Side-chain swaps in a nanobody modelled against Imm1

The surface covered by the binder was largely a face of beta strands on the immunity protein Imm1, from Thermoactinomycetaceae. Leucine, phenylalanine and isoleucine side chains offered nonpolar contact there, amid many acidic residues on the strands and adjoining loops.

Target sequence: MKWELCLERIDYVETLPTWERVYEVIKQMDGKKLTNFSLDPLNGEGASLLCGGGDLIDGERRYKVEYFNEEDGSGYYLINPEEPEDKEYELTIQVSDVQPAKYCVKQEDVIKAFEYFYKTGQRNPELQWEEY

Starting nanobody sequence: EVQLVESGGGLVKPGGSLRLSCAASGRDFSRYTLAWFRQAPGKEREFVSAINGGGNTLYADSVKGRFTISRDNAKNSLYLQMNSLRAEDTAVYYCAAVLRQIFTTSANQYAYWGQGTLVTVSS

Predicted complex (target, then binder):
């Protein structure tokens, strides 16, 4: 799969990133200096995967991950099924906003989602996704 | 073919109001994030407001409390109600669309654009 890596807050685009580069970007997300990025298909065909947040909440970083594919009209949020339906966290994704806790996933799941997507262009089937 | 067509621009005095419309065609945009951007002479295009498929809204700080974004999915249309207009609101206003729900204020992330409608706020 051939990707562009976009750091949207600073309008930075990098072509053909290595997985190690994407992994380092995930590690750098802090809800402050780096708050969102995406992998977009280099040829414009297929899905994109984007990640926002990285805010430290109760000692653990939380993120929102979105898959979307304009070709088939599909869109999904990565969910954390262990979070209560009525709990919310504040995440910074270009701007600060309140997000349902079920959409606020941990770094390990972000890495799993992005690694599988980097290799396949698909949602990781071992994770849970909610169509919007 | 996808088209976004803005209308409703014009000349208005400071303190006045205008309502902008954007008619979308070529596909169902109900699950798209729709946004307004503006570009004043000699400046870069800047984010004004967005509304996603879930109905959540985002506003630039400079327009909060004065502008209201809305959409009508049955008409495939986006609106911007602009109240308490100021001289610094003078710009060409653009409608934009992207299939994603997480908001972005970065113009380069939007897939579709209209041609723009001019708003002039002047005595």
């Amino acid at each position: 799969m051939k990707w562009e890596l976009c750091l949207e807050r600073i309008d930075y685009v990098e072509t053909l990133p290595t997985w190690e580069r994407v992994y380092e970007v995930i590690k750098q997300m802090d809800g402050k200096k780096l708050t969102n990025f995406s992998l977009d298909p280099l040829n414009g065909e297929g899905a994109s995967l984007l990640c926002g947040g990285g805010d430290l909440i109760d000692g653990e970083r939380r993120y929102k991950v979105e898959y979307f594919n304009e070709e088939d009209g599909s869109g999904y949020y990565l969910i954390n099924p262990e979070e209560p339906e009525d709990k919310e966290y504040e995440l910074t994704i270009q701007v600060s906003d309140v997000q349902p806790a079920k959409y606020c996933v941990k770094q390990e799941d972000v890495i799993k989602a992005f690694e599988y997507f980097y290799k396949t262009g698909q949602r990781n089937p071992e994770l849970q996704w909610e169509e919007y | 073919e996808v088209q976004l067509v803005e209308s409703g621009g014009g000349l208005v005095k400071p303190g006045g109001s205008l309502r902008l419309s954007c008619a979308a065609s070529g596909r169902d945009f109900s699950r798209y994030t729709l946004a307004w951007f503006r570009q004043a002479p000699g400046k870069e295009r800047e984010f004004v407001s967005a509304i996603n498929g879930g109905g959540n809204t985002l506003y630039a700080d400079s327009v909060k409390g004065r502008f209201t974004i809305s959409r009508d999915n049955a008409k495939n249309s986006l609106y911007l109600q602009m109240n308490s207009l100021r001289a610094e609101d003078t710009a060409v206003y653009y409608c934009a669309a992207v299939l994603r729900q997480i908001f972005t204020t970065s113009a380069n992330q939007y897939a579709y654009w209209g041609q723009g409608t001019l708003v002039t706020v002047s005595s």

Numbering runs sequentially along each chain and follows no antibody scheme. All structures and changes in binding came from computation, and none was measured.

In the starting model, the binder's third complementarity-determining loop (CDR3) laid Leu99, Arg100, Gln101 and Ile102 across the target, around its Leu50, Glu66 and Phe68. The binder's Arg27 and Tyr32 in CDR1, and Tyr112 in CDR3, converged on target Glu70, while Leu58 in CDR2 rested against target Val95. This design was the first running best, and each variant was made from, and compared with, the running best of the moment.

Variant 1. With lysine in place of Arg27 and tryptophan in place of Arg100, the predicted interaction with the target was greatly weakened. Arg27 had formed a salt bridge with target Glu70, and Arg100 had paired with target Glu8 while lying against Leu50 and Phe68. The variant could not be placed reliably on the target. Lysine kept its position's charge, whereas tryptophan traded charge for a bulky ring, but their effects were not separated.

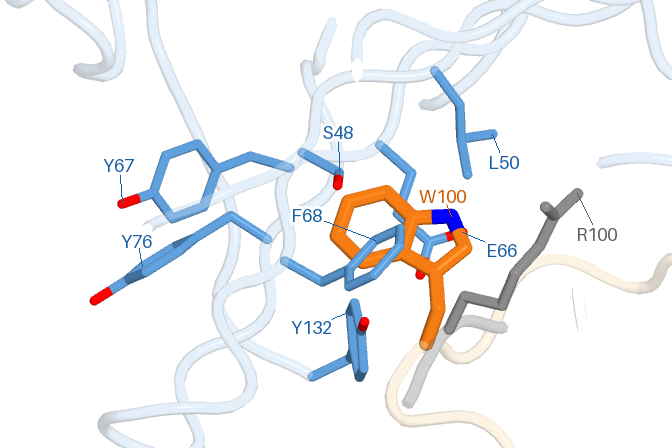
Tryptophan (orange) in place of Arg100 (gray), laid onto the earlier design's pose, with target residues including Leu50, Glu66 and Phe68 in blue. The close-ups each come from a single predicted structure, whose polar contacts are dashed; the text counts only contacts that most of the models share.

Variant 2. Consider asparagine in place of both Gln109 and Tyr112, which tended to worsen predicted binding severely. In CDR3, Tyr112 had lain against target Glu70 and hydrogen-bonded to it, while Gln109 had only grazed target Cys6, Glu8, Ser38 and Asp40. No dependable complex emerged. The shorter side chains may have lacked reach, though neither swap could be blamed alone.

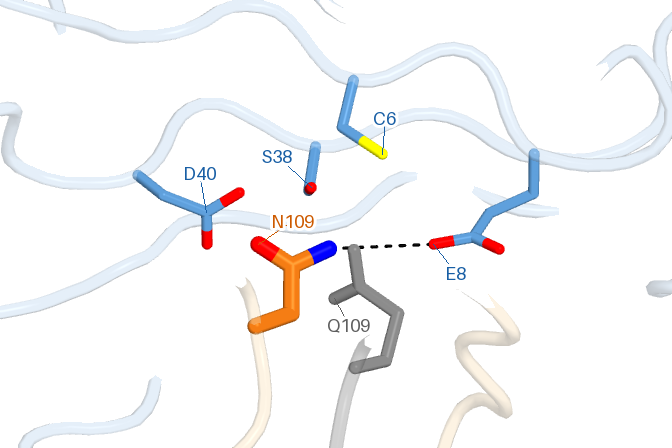
Asparagine in place of Gln109, with target Cys6, Glu8, Ser38 and Asp40.

Variant 3. With asparagine in place of Gln101, the computed strength of binding shrank sharply. This CDR3 glutamine had nestled against target Glu66, Tyr77 and Tyr132, its backbone hydrogen-bonded to Glu66. The variant's placement was uncertain. Since asparagine keeps the amide but is one methylene shorter, the site seemed sensitive to length.

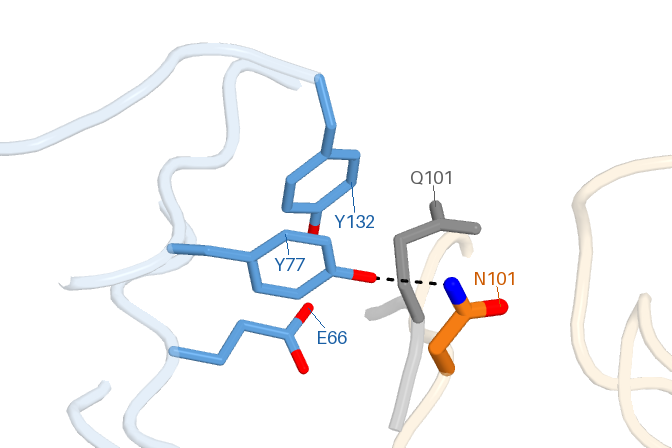
Asparagine in place of Gln101, with target Glu66, Tyr77 and Tyr132.

Variant 4. With isoleucine in place of Arg27, binding probably improved, according to the prediction. The CDR1 salt bridge to target Glu70 disappeared, as did the hydrogen bond from binder Tyr112, and isoleucine found no lasting partner. Meanwhile, binder Thr104 and the backbone of Thr105 gained hydrogen bonds to target Glu8, so the benefit may have come from CDR3 settling differently. This variant became the running best.

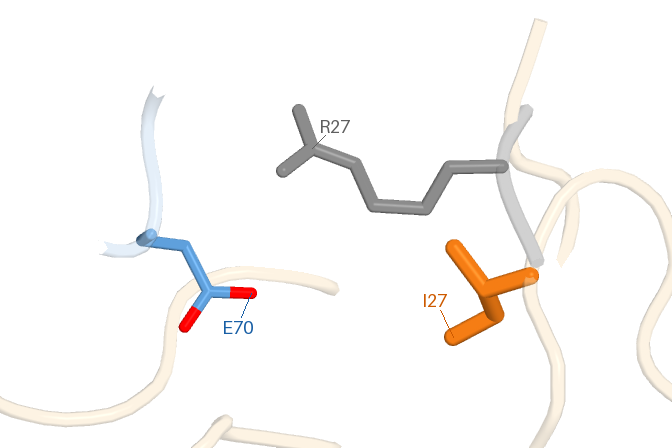
Isoleucine in place of Arg27, with target Glu70.

Variant 5. In the variant with arginine in place of Tyr32, the modelled interaction was much weakened. In the running best, this CDR1 tyrosine only brushed target Glu70. Arginine might have paired with that carboxylate, yet no trustworthy arrangement was found. So slight a contact did not explain the loss, and the ring may instead have supported the binder's own loops.

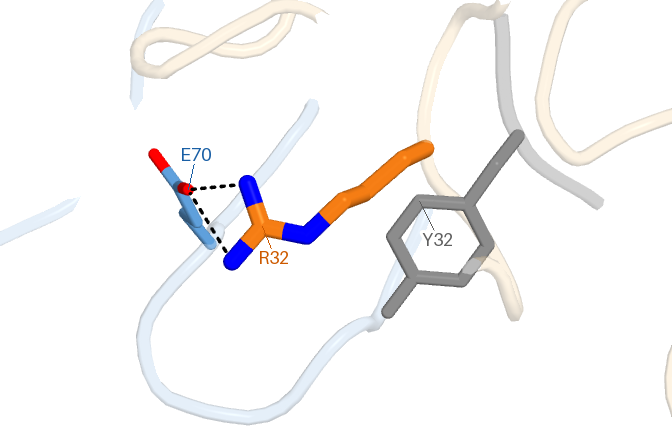
Arginine in place of Tyr32, with target Glu70.

Variant 6. Serine in place of Arg100, together with aspartate in place of Ser106, tended to make predicted binding far worse. Arg100 had covered target Leu50 and Phe68, while Ser106 had made only glancing contact with target Glu8 and Asp11. The variant had no well-defined placement. Lost packing and repulsion between acids were both plausible causes.

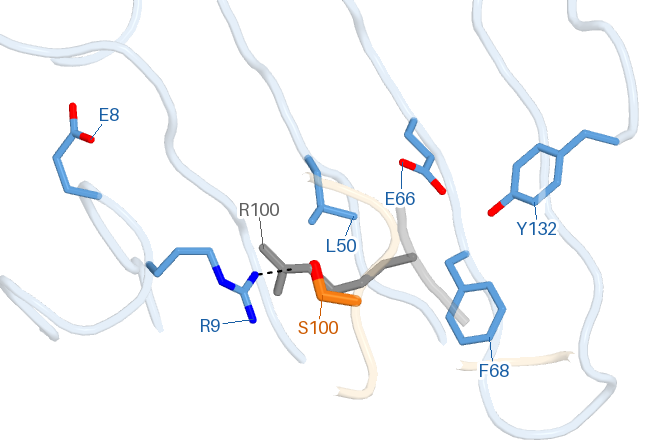
Serine in place of Arg100, with target residues including Glu8, Leu50 and Phe68.

Variant 7. For the variant with leucine in place of Val98, the expected strength of binding fell steeply. This valine, early in CDR3, had scarcely met target Phe68 and Glu70, and the variant yielded no reliable complex. The contacts offered little explanation, although a compact, beta-branched residue may have helped to shape the loop.

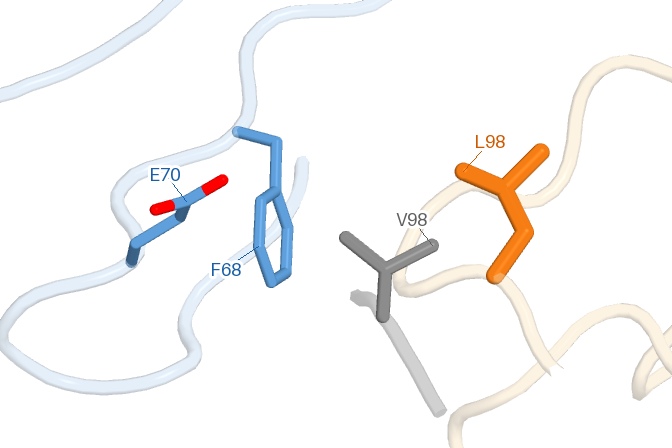
Leucine in place of Val98, with target Phe68 and Glu70.

Variant 8. With valine in place of Arg100 and asparagine in place of Phe103, binding was predicted to deteriorate greatly. Arg100 had rested on target Leu50 and Phe68. Phe103 had leaned on target Val95, with a backbone hydrogen bond to Gln94. The new contacts could not be established, and either swap, or both, might have left nonpolar surface uncovered.

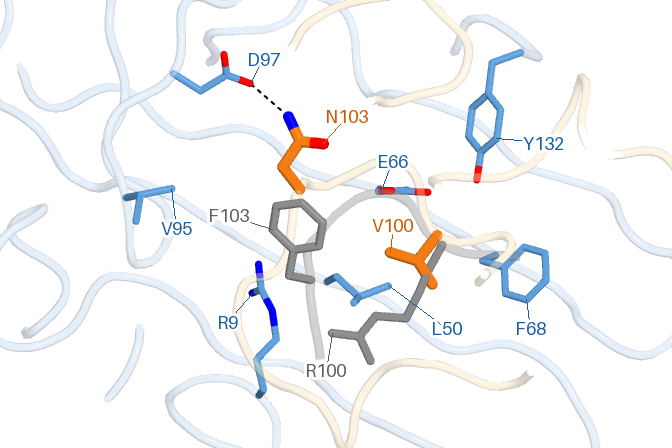
Valine in place of Arg100 and asparagine in place of Phe103, with target residues including Leu50, Phe68 and Val95.

Variant 9. With histidine in place of Tyr32, the computed interaction was severely weakened. Tyrosine's marginal contact with target Glu70 again gave no explanation, and the variant's position remained unsettled. Taken with the arginine result, this suggested a need for tyrosine's particular size and shape, which a smaller, more polar ring did not meet.

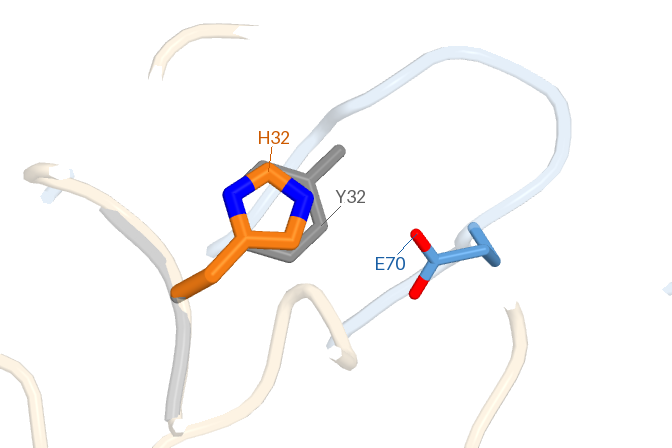
Histidine in place of Tyr32, laid onto the earlier design's pose, with target Glu70.

Variant 10. Consider methionine in place of Ile102, which tended to improve modelled binding. Isoleucine had contacted target Leu50 and Ile93, with a backbone hydrogen bond to Glu66. Methionine kept these and also fitted against target Cys51, Gly52, Lys64 and Glu66, suggesting that a longer, flexible chain filled the site better. Among other shifts, binder Arg100 regained its salt bridge with target Glu8, while binder Phe103 lost its backbone bond to target Gln94. Met102 was carried forward.

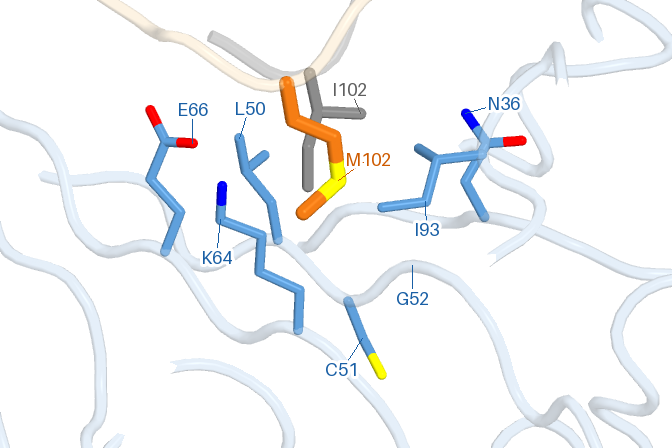
Methionine in place of Ile102, with target residues including Leu50, Cys51, Gly52 and Ile93.

Variant 11. With phenylalanine in place of Arg31, the predicted strength of binding shrank. This CDR1 arginine had hydrogen-bonded to the target backbone at Gly73 and Tyr132, whereas phenylalanine held no persistent contact. Its ring cannot donate such bonds to carbonyl oxygens, which probably accounted for the decline.

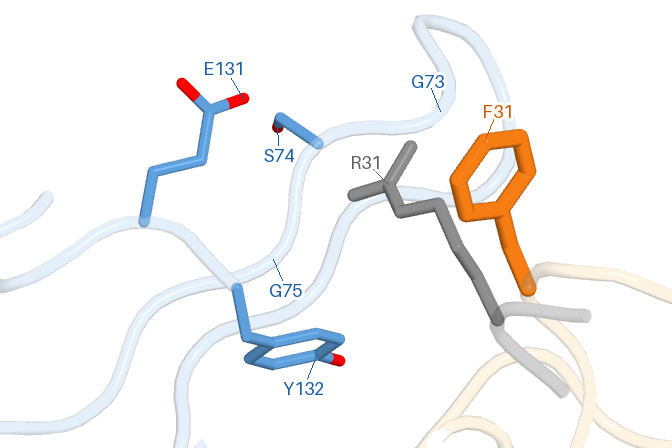
Phenylalanine in place of Arg31, with target residues including Gly73, Glu131 and Tyr132.

Variant 12. For the variant with asparagine in place of Leu99, modelled binding deteriorated sharply. Leucine had sat against target Glu70 and Gly73, its backbone bonded to Glu70. Asparagine made only a hydrogen bond to the Gly73 backbone, and binder Arg31 and Tyr32 lost bonds to target Tyr132 and Glu70, respectively. Nonpolar packing here apparently helped to seat CDR1 as well.

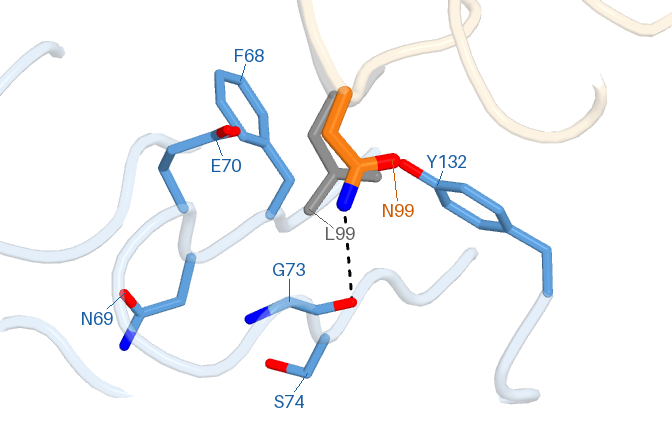
Asparagine in place of Leu99, with target residues including Phe68, Glu70 and Gly73.

Variant 13. With leucine in place of Arg100, the predicted interaction was greatly weakened. Leucine still covered target Leu50 and Phe68, and met Glu66, but could not keep the salt bridge to Glu8. Nearby, binder Leu99, Gln101 and Met102 lost packing against target Glu70, Tyr77 and Gly52, respectively. Nonpolar contact alone seemed insufficient in these acidic surroundings.

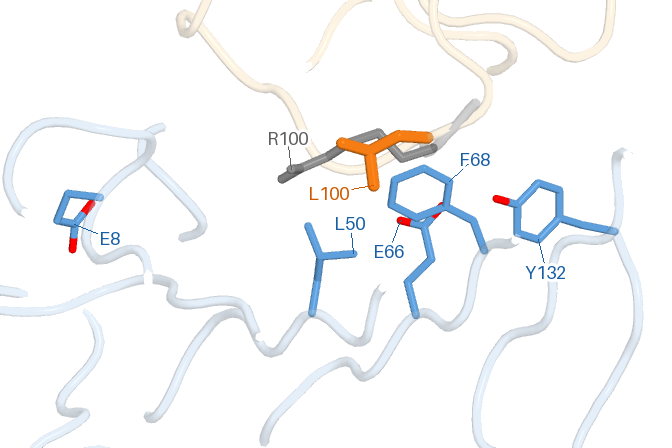
Leucine in place of Arg100, with target residues including Glu8, Leu50, Glu66 and Phe68.

Variant 14. Threonine in place of Met102 tended to worsen computed binding drastically. Methionine had spanned the target surface around Leu50, Gly52, Lys64 and Ile93, whereas the variant gave no dependable binding geometry. Threonine was probably too short and polar for a space that isoleucine had filled partly and methionine more fully.

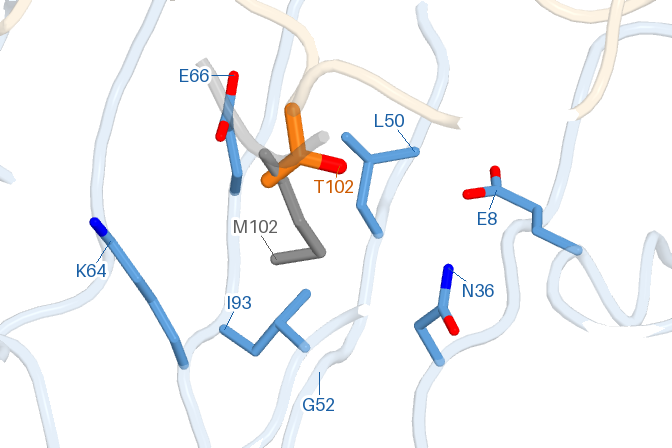
Threonine in place of Met102, laid onto the earlier design's pose, with target residues including Leu50, Lys64 and Ile93.

Variant 15. With glutamine in place of Arg100, the expected strength of binding shrank greatly. Glutamine preserved contact with target Leu50 and Phe68 but lacked the salt bridge to Glu8. Binder Ser106 and Gln109 also lost contacts with that glutamate, and binder Gln101 drew away from target Tyr77. With polar and nonpolar replacements both faring poorly, arginine's charge and reach appeared to matter.

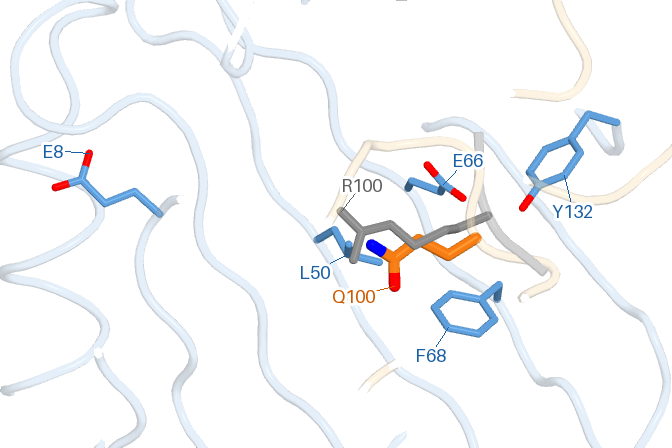
Glutamine in place of Arg100, with target residues including Glu8, Leu50 and Phe68.

Variant 16. For the variant with arginine in place of Ser106, binding was predicted to improve. Serine had hydrogen-bonded to target Asp11 and the backbone of Glu8. Arginine instead formed salt bridges with target Glu4 and Asp40 and lay along Cys6 and Val13, so a long cation seemed to suit this acidic patch. The gain came even though binder Arg100 lost its bridge to target Glu8, implying that this pairing was not the whole value of Arg100. Arg106 joined the running best.

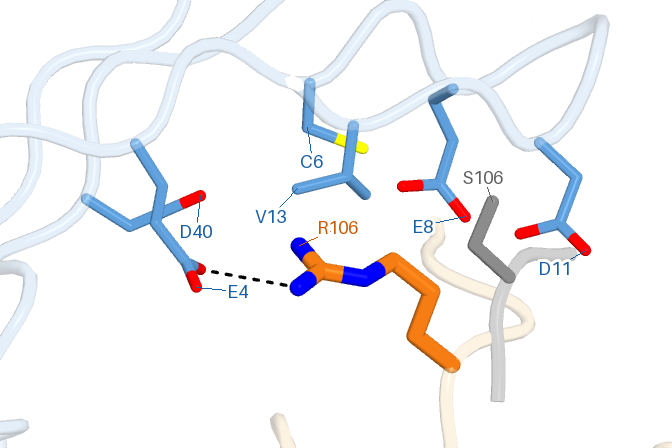
Arginine in place of Ser106, with target residues including Glu4, Cys6, Val13 and Asp40.

Variant 17. With lysine in place of both Arg31 and Gln109, the modelled interaction was strengthened. Lys31 kept the bond to the target backbone at Gly73 and exchanged the one at Tyr132 for a salt bridge with Glu131. Where Gln109 had merely skimmed target Asp40, Lys109 paired with both Glu4 and Asp40, while binder Arg106 released target Glu4, Cys6 and Val13. Better charge pairing was a plausible cause, though neither swap could be credited alone. Both were kept.

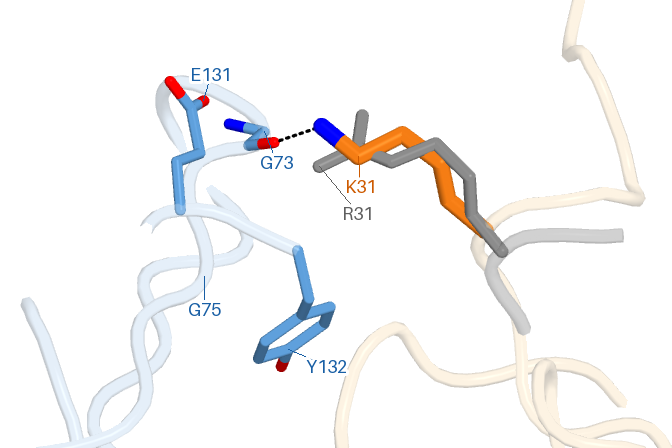
Lysine in place of Arg31, with target Gly73, Gly75, Glu131 and Tyr132.

Variant 18. With isoleucine in place of Phe103, predicted binding persisted more or less unchanged. Phenylalanine had made backbone hydrogen bonds to target Asn36 and Gln94 and rested against Gln94. Isoleucine retained only the backbone bond to Gln94, suggesting that the aromatic ring was dispensable. The running best kept Phe103.

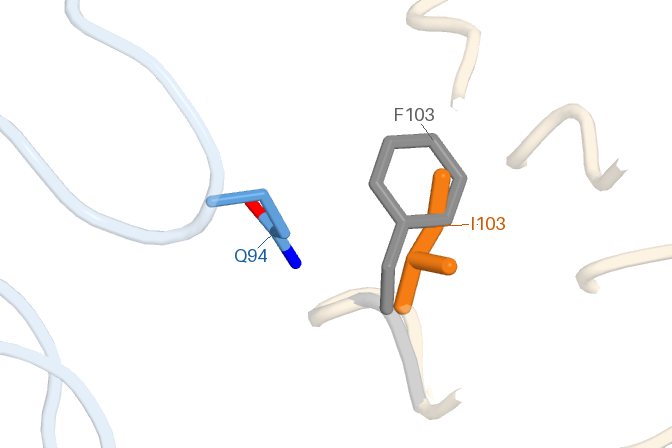
Isoleucine in place of Phe103, with target Gln94.

The best design overall was variant 17, carrying Ile27, Lys31, Met102, Arg106 and Lys109. It was predicted to bind far better than the starting nanobody, and its interface was modelled with confidence.

Final sequence: EVQLVESGGGLVKPGGSLRLSCAASGIDFSKYTLAWFRQAPGKEREFVSAINGGGNTLYADSVKGRFTISRDNAKNSLYLQMNSLRAEDTAVYYCAAVLRQMFTTRANKYAYWGQGTLVTVSS

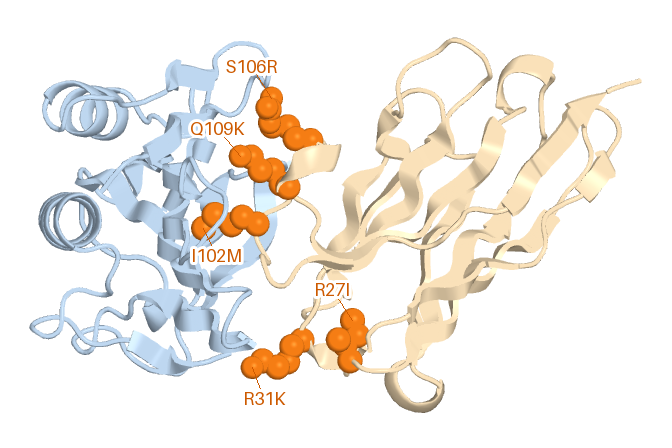
The whole final complex, with the target pale blue, the binder pale orange and the side chains that differ from the start as orange spheres.

The predictions favored an interface carried by binder positions 99 to 103. Leucine suited position 99, beside target Gly73, and arginine suited 100, over target Leu50 and Phe68. Position 101 appeared to need glutamine's length to reach target Tyr77 and Tyr132, and 102 did best with a long, flexible, nonpolar methionine. Backbone hydrogen bonds tied this stretch to target Glu66 and Gln94, and position 103 accepted either phenylalanine or isoleucine.

Around that core, the predictions favored positive side chains at binder positions 106 and 109, toward target Glu4 and Asp40, and at 31, toward target Glu131, although the lysines were tested only together. Charge was not favored everywhere, since isoleucine at 27 outranked a salt-bridging arginine. The swaps to avoid, on these predictions, were neutral replacements for binder Arg100, short polar residues at 99, 101 or 102, and a nonpolar ring at 31. The binder's Tyr32 and Val98 were also best retained, however light their contact with the target sometimes appeared.